The target was cytochrome c from Betaproteobacteria.

Target sequence: MKRIFVIITLLAAAPVCADGNENLAPAATNQKWKTECSACHIAYPPSLLPERSWRKMMGGLDRHFGQDASLDGPTAQEITAFLVNNSAERGANKRAKKVLGSLGPNETPLRISETAWFVRKHDEVSPQVWKRPKVGGPANCLACHGGAERGDYSEHQIRIPR

Starting minibinder sequence: MELVRSPARVVIDGREREIEMVVPDDIEAVRRLMEELAERLVEIARAQGYEKVAVRIIVKLPSLERPVIAKIFVEREGNGYSARVIVQEARPPQ

The two are predicted to dock like this:
Amino acid sequence: MKRIFVIITLLAAAPVCADGNENLAPAATNQKWKTECSACHIAYPPSLLPERSWRKMMGGLDRHFGQDASLDGPTAQEITAFLVNNSAERGANKRAKKVLGSLGPNETPLRISETAWFVRKHDEVSPQVWKRPKVGGPANCLACHGGAERGDYSEHQIRIPR
Amino acid sequence: MELVRSPARVVIDGREREIEMVVPDDIEAVRRLMEELAERLVEIARAQGYEKVAVRIIVKLPSLERPVIAKIFVEREGNGYSARVIVQEARPPQ
């Protein structure tokens, strides 16, 4: 009796949700994207914005949040194709579906932090935390997510700087 | 003009190399240096028949909080070549 219960409990304790699906890295990588889109910040996961947002961002690189992030035409074209092929519509992870579902059909955010999904996921972060010098704002994923450069956004990896 | 030895990351055709550069510790002087480099890249592109040359350089200047990012774009335009140079201090993520 207790041995059968222990075996069932161990099988049930093999958590269905413990498969480690918290990695947001794209299924395939692109060298130009990784190199060119990580000059000032991490290369953000392509699955966290829709195709329309990536196309709009890549079309305005000369005005990239007050920075001229222009690329040569062929490089910009290659990176755009990579972002589109790995966008929220095409991402294989659970978060891509939630991000896409949080947006209106024509809503075109240029910041991941502007999505309703991001706002809801970070609603416990007070405004004072965002203003800490080691954080600087919601776009600095790496400040709290130590594995962000490899796409690891697992909650157990979170450390909020003082 | 004071020169400093600084680590730099140079990106050509999406491939990155780390080198040491001897550069002035002044962003406007770096801009002038990059304009001179752009003229040399035009000469090379013309001599080798390249359609395009794109170079990105990230260099830390001791006097600045954030690195300087320099970009040089050389493209064939008709029978000649054009160059575009961008030099700016990096901004934090927004």

All structures and changes in binding were computed, and none was measured.

## Candidate 1

Isoleucine in place of the binder's Lys71, with valine in place of Gln94, was computed to be unfavorable. Both new residues retained packing, against target Ala69 and Phe65 respectively, but hydrogen bonds to target Ala69, Ser70 and Arg111 disappeared. These polar losses may have outweighed new packing between binder Ile69 and target Cys40.

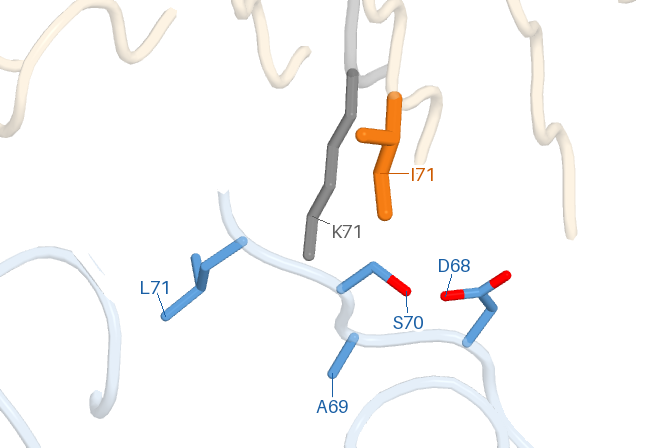
Isoleucine (orange) in place of Lys71 (gray), with target Asp68 to Leu71 in blue. These views use one predicted model apiece and draw its polar contacts as dashes; only those that persist from model to model count as bonds in the text.

## Candidate 2

Serine in place of Arg56 and arginine in place of Gln88 were together computed to be strongly favorable. On strand 3, Ser56 gave up a salt bridge to target Glu36 and a hydrogen bond to Thr35, while on strand 5, Arg88 preserved hydrogen bonds to target Gln67 and Asp68.

The binder shifted, losing contacts made by its Val11, Asp13 and Lys52, and its Arg9 gained salt bridges to target Glu36 and Asp72 and a hydrogen bond to Thr75. Shortening residue 56 plausibly let Arg9 reach this acidic patch, although neither substitution was tested alone. This candidate became the parent sequence.

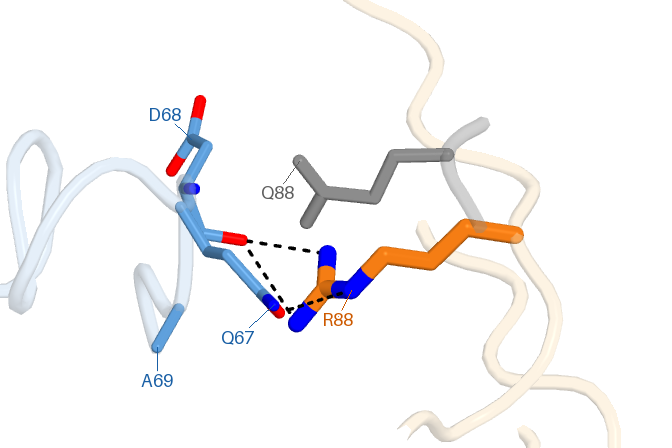
Arginine in place of Gln88, beside target Gln67, Asp68 and Ala69.

## Candidate 3

With alanine in place of Lys71 and asparagine in place of Arg84, the computed effect was strongly unfavorable. No reliable complex emerged. In the parent sequence, these residues on strands 4 and 5 had formed salt bridges to target Glu36 and Asp68 respectively, which short, neutral side chains could not reproduce.

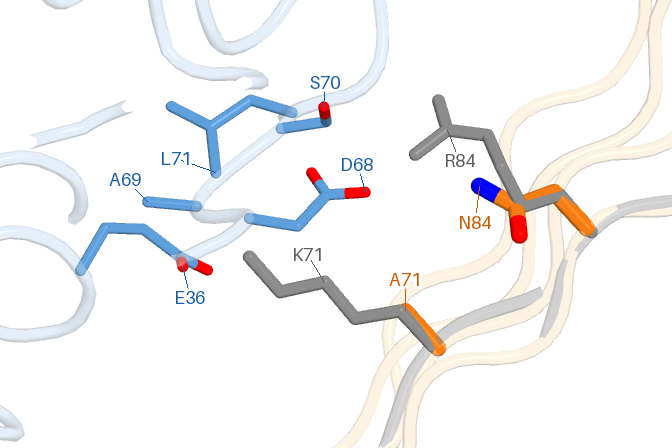
Alanine in place of Lys71 and asparagine in place of Arg84, overlaid on the parent pose near target Glu36, Asp68 and Ser70.

## Candidate 4

Leucine in place of Phe73, paired with glutamine in place of Arg91, was computed to be highly unfavorable, and the binder's placement became uncertain. Phe73 on strand 4 had rested against target Ser70 and Leu71, whereas loop residue Arg91 had only grazed the target. Loss of the broad aromatic face was therefore a plausible cause.

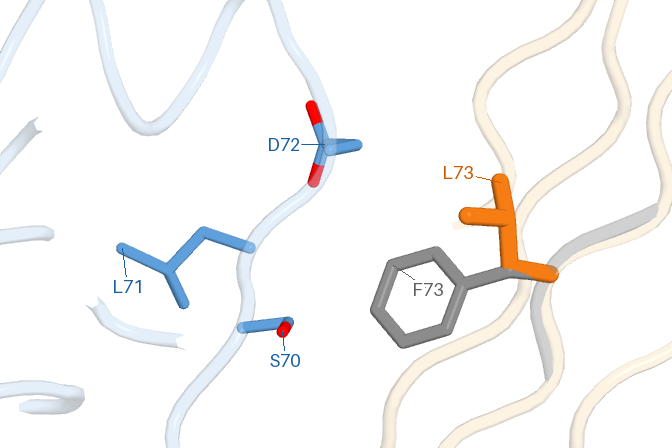
Leucine in place of Phe73, overlaid on the parent pose beside target Ser70, Leu71 and Asp72.

## Candidate 5

Leucine in place of Phe73, now with glycine in place of Ala90, was computed to be strongly unfavorable and gave no dependable pose. Glycine removed a methyl group from a loop residue that had lain against target Cys40. The repeated result cast suspicion on Leu73 without isolating its effect.

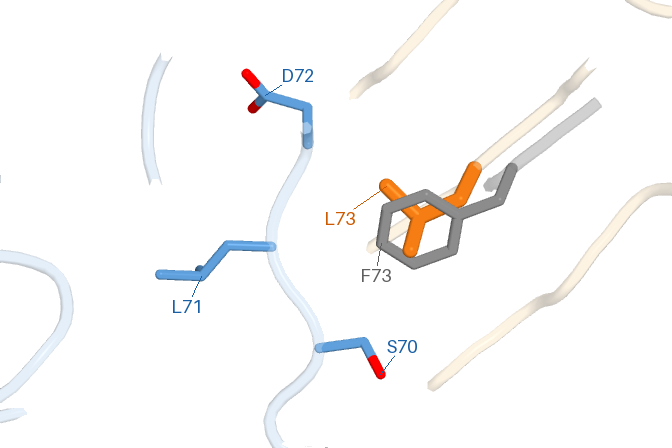
Leucine in place of Phe73, near target Ser70, Leu71 and Asp72.

## Candidate 6

Leucine in place of Met21 and serine in place of Ala54 were computed to be favorable. Before and after, residue 21 on strand 2 had no persistent target contact, and residue 54 on strand 3 only brushed target Asp72. Elsewhere, binder Arg91 gained a backbone hydrogen bond to target Gln67, binder Pro93 moved from target His41 to Phe65, and binder Lys71 lost its salt bridge. These exchanges did not clearly explain the gain. Both substitutions were carried into the parent sequence.

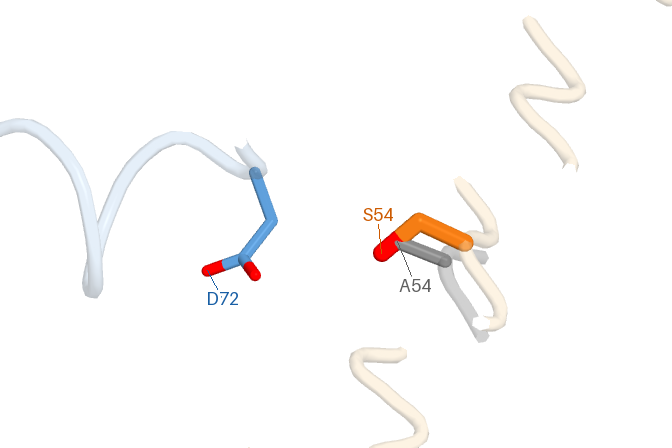
Serine in place of Ala54, beside target Asp72.

## Candidate 7

Glutamine in place of Arg84, with lysine in place of Arg88, gave a strongly unfavorable computed result. Lys88 kept the hydrogen bond to the backbone of target Asp68 and added one to Gln67. Gln84, however, offered Asp68 only a hydrogen bond where there had been a salt bridge, suggesting that charge mattered here.

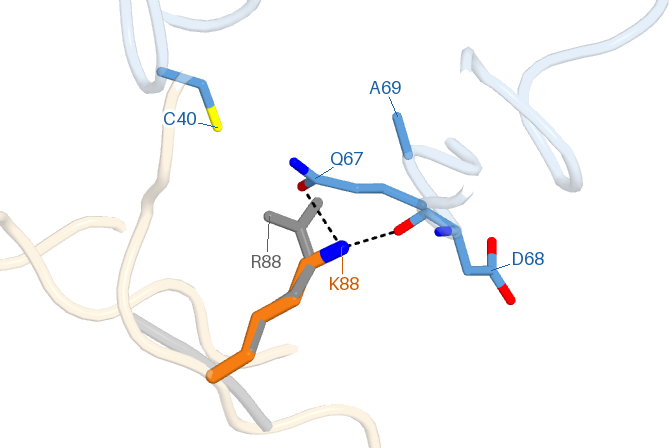
Lysine in place of Arg88, near target Cys40, Gln67 and Asp68.

## Candidate 8

Methionine in place of Val11 and arginine in place of Ser56 were computed to be highly unfavorable, leaving the binding mode unresolved. Val11 on strand 1 had fitted against target Asp72 and Pro74. Methionine may have been too long there, or the restored Arg56 may have competed with binder Arg9 for target Glu36.

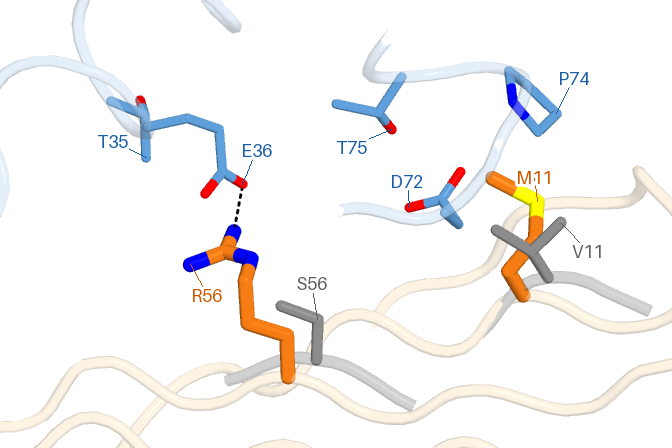
Methionine in place of Val11 and arginine in place of Ser56, with target Glu36, Asp72 and Pro74.

## Candidate 9

For tyrosine in place of Val11 and asparagine in place of Glu16, the computed change was strongly unfavorable. The binder could not be placed reliably. Glu16 on strand 2 had formed a salt bridge with target Lys32, despite lying near the like charges of Asp72 and Glu78. Losing that bridge or crowding target Pro74 with tyrosine could have been responsible.

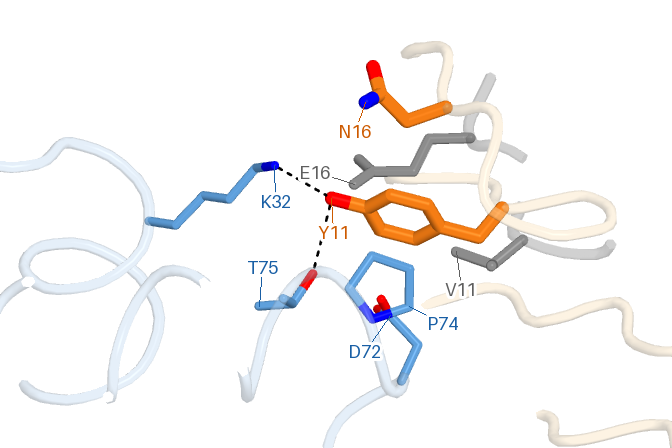
Tyrosine in place of Val11 and asparagine in place of Glu16, with target Lys32, Asp72 and Pro74.

## Candidate 10

Lysine in place of Ser54, combined with serine in place of Lys71, was computed to be very unfavorable and yielded no trustworthy complex. Ser71 was probably too short to reach the backbone of target Ser70, as lysine had. Any attraction between binder Lys54 and target Asp72 evidently did not compensate.

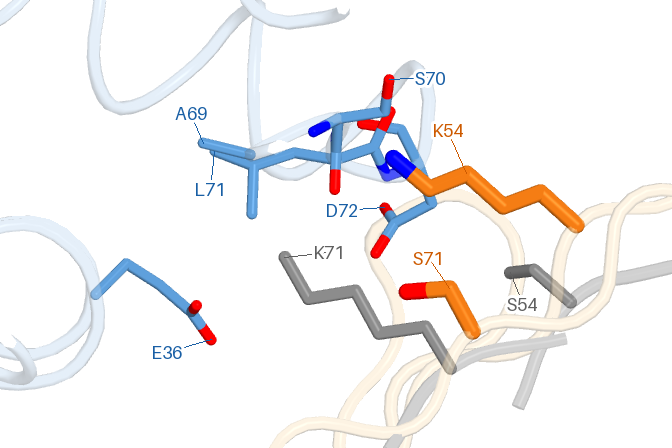
Lysine in place of Ser54 and serine in place of Lys71, overlaid on the parent pose near target Ser70 and Asp72.

## Candidate 11

Leucine in place of Arg9 and tyrosine in place of Lys71 were computed to be strongly unfavorable, with no well-defined pose. Leucine could not supply the salt bridges to target Glu36 and Asp72, and a rigid ring may have been poorly suited to replace lysine's hydrogen bond to target Ser70.

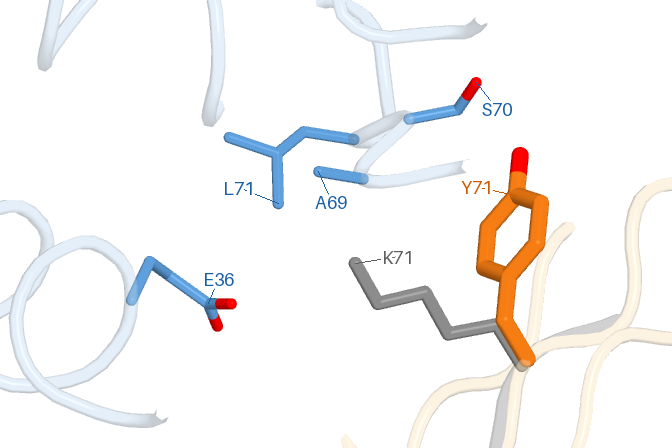
Tyrosine in place of Lys71, overlaid on the parent pose near target Glu36, Ala69 and Ser70.

## Candidate 12

The pairing of asparagine in place of Ser54 with tyrosine in place of Phe73 was computed to be highly unfavorable. The modelled complex was too uncertain to interpret. Tyrosine kept the ring that had met target Ser70 and Leu71, so its hydroxyl or the larger residue 54 may have fitted poorly.

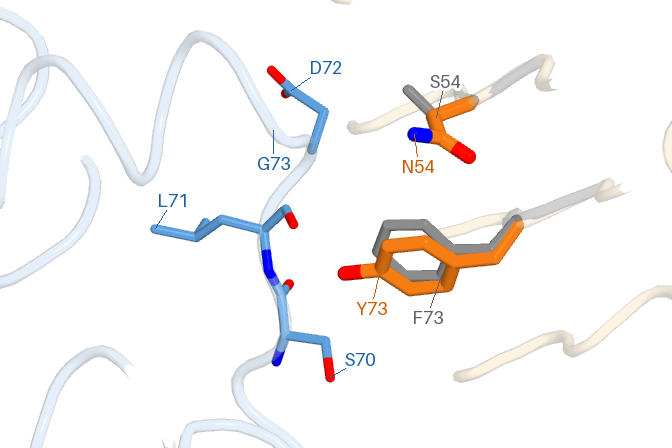
Asparagine in place of Ser54 and tyrosine in place of Phe73, overlaid on the parent pose along target Ser70 to Gly73.

## Candidate 13

Glutamate in place of Arg88, with tyrosine in place of Pro92, was computed to be strongly unfavorable. Tyr92 gained loop packing against target His41 and Asn140, but Glu88 exchanged the hydrogen bond to target Asp68 for one to Gln67. Its negative charge may also have been repelled by that aspartate.

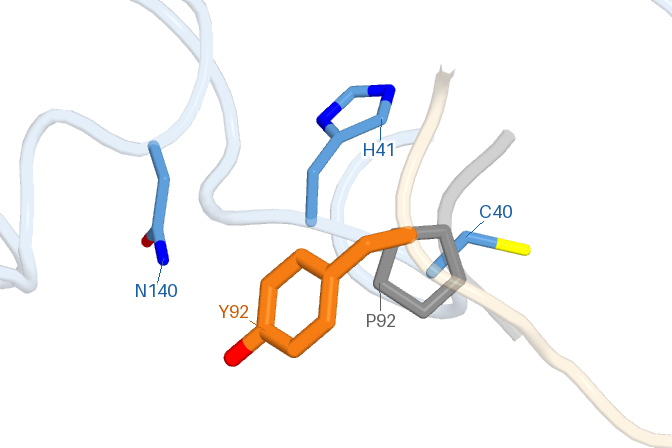
Tyrosine in place of Pro92, beside target Cys40, His41 and Asn140.

## Candidate 14

With valine in place of Ile69 and histidine in place of Arg91, the computed outcome was very unfavorable. Residue 69 on strand 4 remained a marginal contact. His91 lay against target Gln67 without the earlier backbone hydrogen bond, which may have loosened the binder's terminal loop.

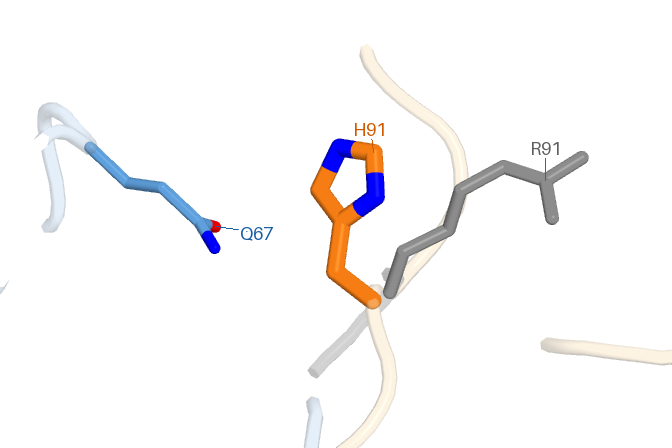
Histidine in place of Arg91, beside target Gln67.

## Candidate 15

Aspartate in place of Ser54 and arginine in place of Lys71 were computed to be strongly unfavorable, and no credible arrangement was found. Aspartate may have been repelled by target Asp72, while arginine, although still positive, may not have reproduced lysine's geometry at target Ser70.

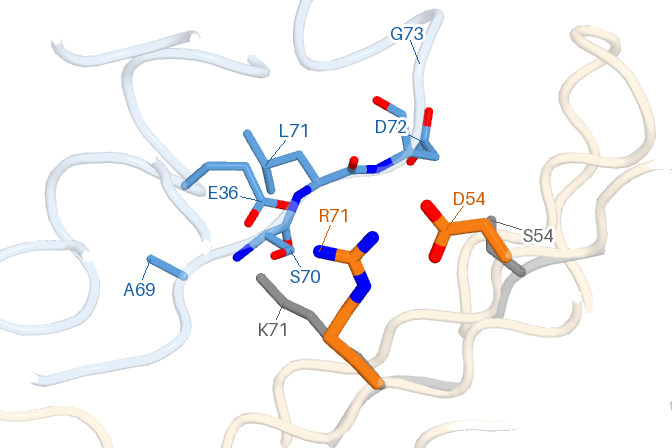
Aspartate in place of Ser54 and arginine in place of Lys71, overlaid on the parent pose near target Glu36, Ser70 and Asp72.

## Candidate 16

Glutamine in place of Arg9, alongside methionine in place of Ile86, was computed to be highly unfavorable. Met86 on strand 5 still rested against target Asp68, but Gln9 made no lasting target contact. Loss of the salt bridges to target Glu36 and Asp72 was the likelier explanation.

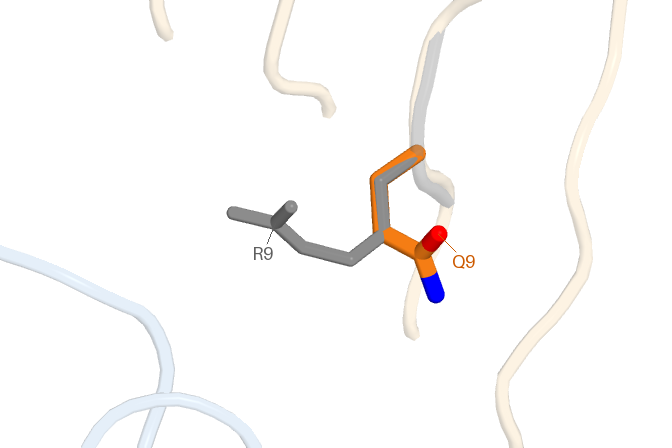
Glutamine in place of Arg9, with the parent binder overlaid on the new pose and no target residue near enough to draw.

## Candidate 17

Histidine in place of both Arg9 and Ile86 was computed to be strongly unfavorable. His9 kept a hydrogen bond to target Thr75, and His86 added one to target Asp68. The salt bridges from position 9 were again absent, suggesting that a shorter, mostly neutral residue could not stand in for arginine.

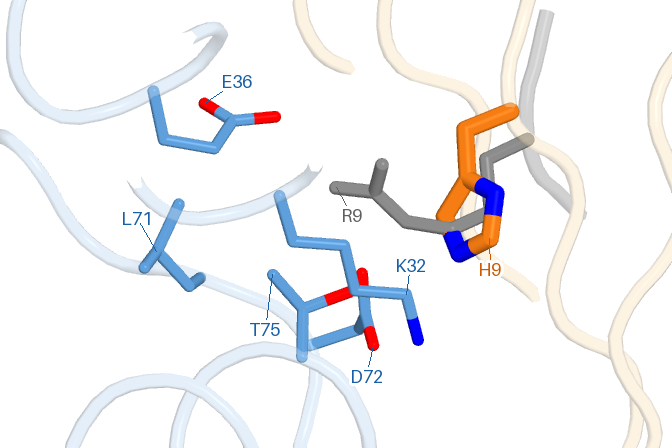
Histidine in place of Arg9, near target Glu36, Asp72 and Thr75.

## Candidate 18

Isoleucine in place of Val11 and lysine in place of Gly14 gave a very unfavorable computed result. Ile11 retained packing against target Asp72 and Pro74, and loop residue 14 still only skimmed that proline. Binder Pro93 lost contact with target Phe65 and binder Lys71 regained its salt bridge, but these changes did not explain so large a decline.

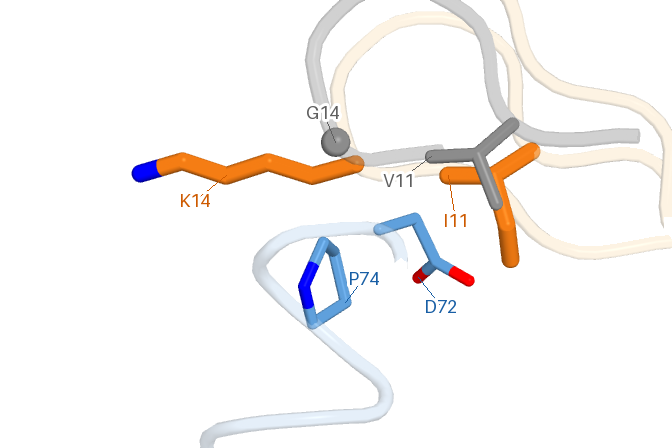
Isoleucine in place of Val11 and lysine in place of Gly14, beside target Asp72 and Pro74.

## The resulting design

Candidate 6 was the best overall, with predicted binding far more favorable than at the start. It carried leucine in place of Met21, serine in place of both Ala54 and Arg56, and arginine in place of Gln88.

Final sequence: MELVRSPARVVIDGREREIELVVPDDIEAVRRLMEELAERLVEIARAQGYEKVSVSIIVKLPSLERPVIAKIFVEREGNGYSARVIVREARPPQ

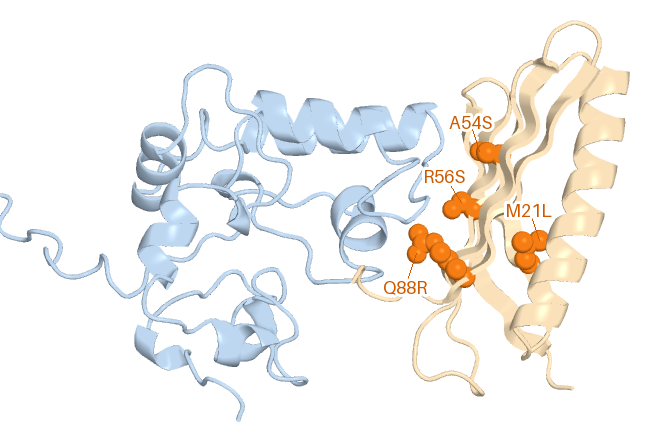
The final complex, with the target pale blue, the binder pale orange and the substituted side chains as orange spheres.

The predictions favored long, positive binder side chains facing the target's acidic residues: Arg9 against Glu36 and Asp72, and Arg84 against Asp68. Binder Glu16 supplied the reverse pairing with target Lys32. Binder Lys71 and Arg88 hydrogen-bonded to the target backbone at Ser70 and Asp68, and binder Arg91 made a backbone hydrogen bond to target Gln67. Nonpolar binder residues completed the interface, notably compact Val11 on target Pro74, aromatic Phe73 on target Ser70 and Leu71, Ile86 on target Asp68, and Pro93 on target Phe65.

The predictions also favored small, neutral serines at binder positions 54 and 56. They disfavored candidates that removed the charge at 9 or 84, replaced Lys71 or Phe73, enlarged Val11 or Ser54, or placed an acid at 88. Because substitutions always came in pairs, these preferences for individual positions remained inferences.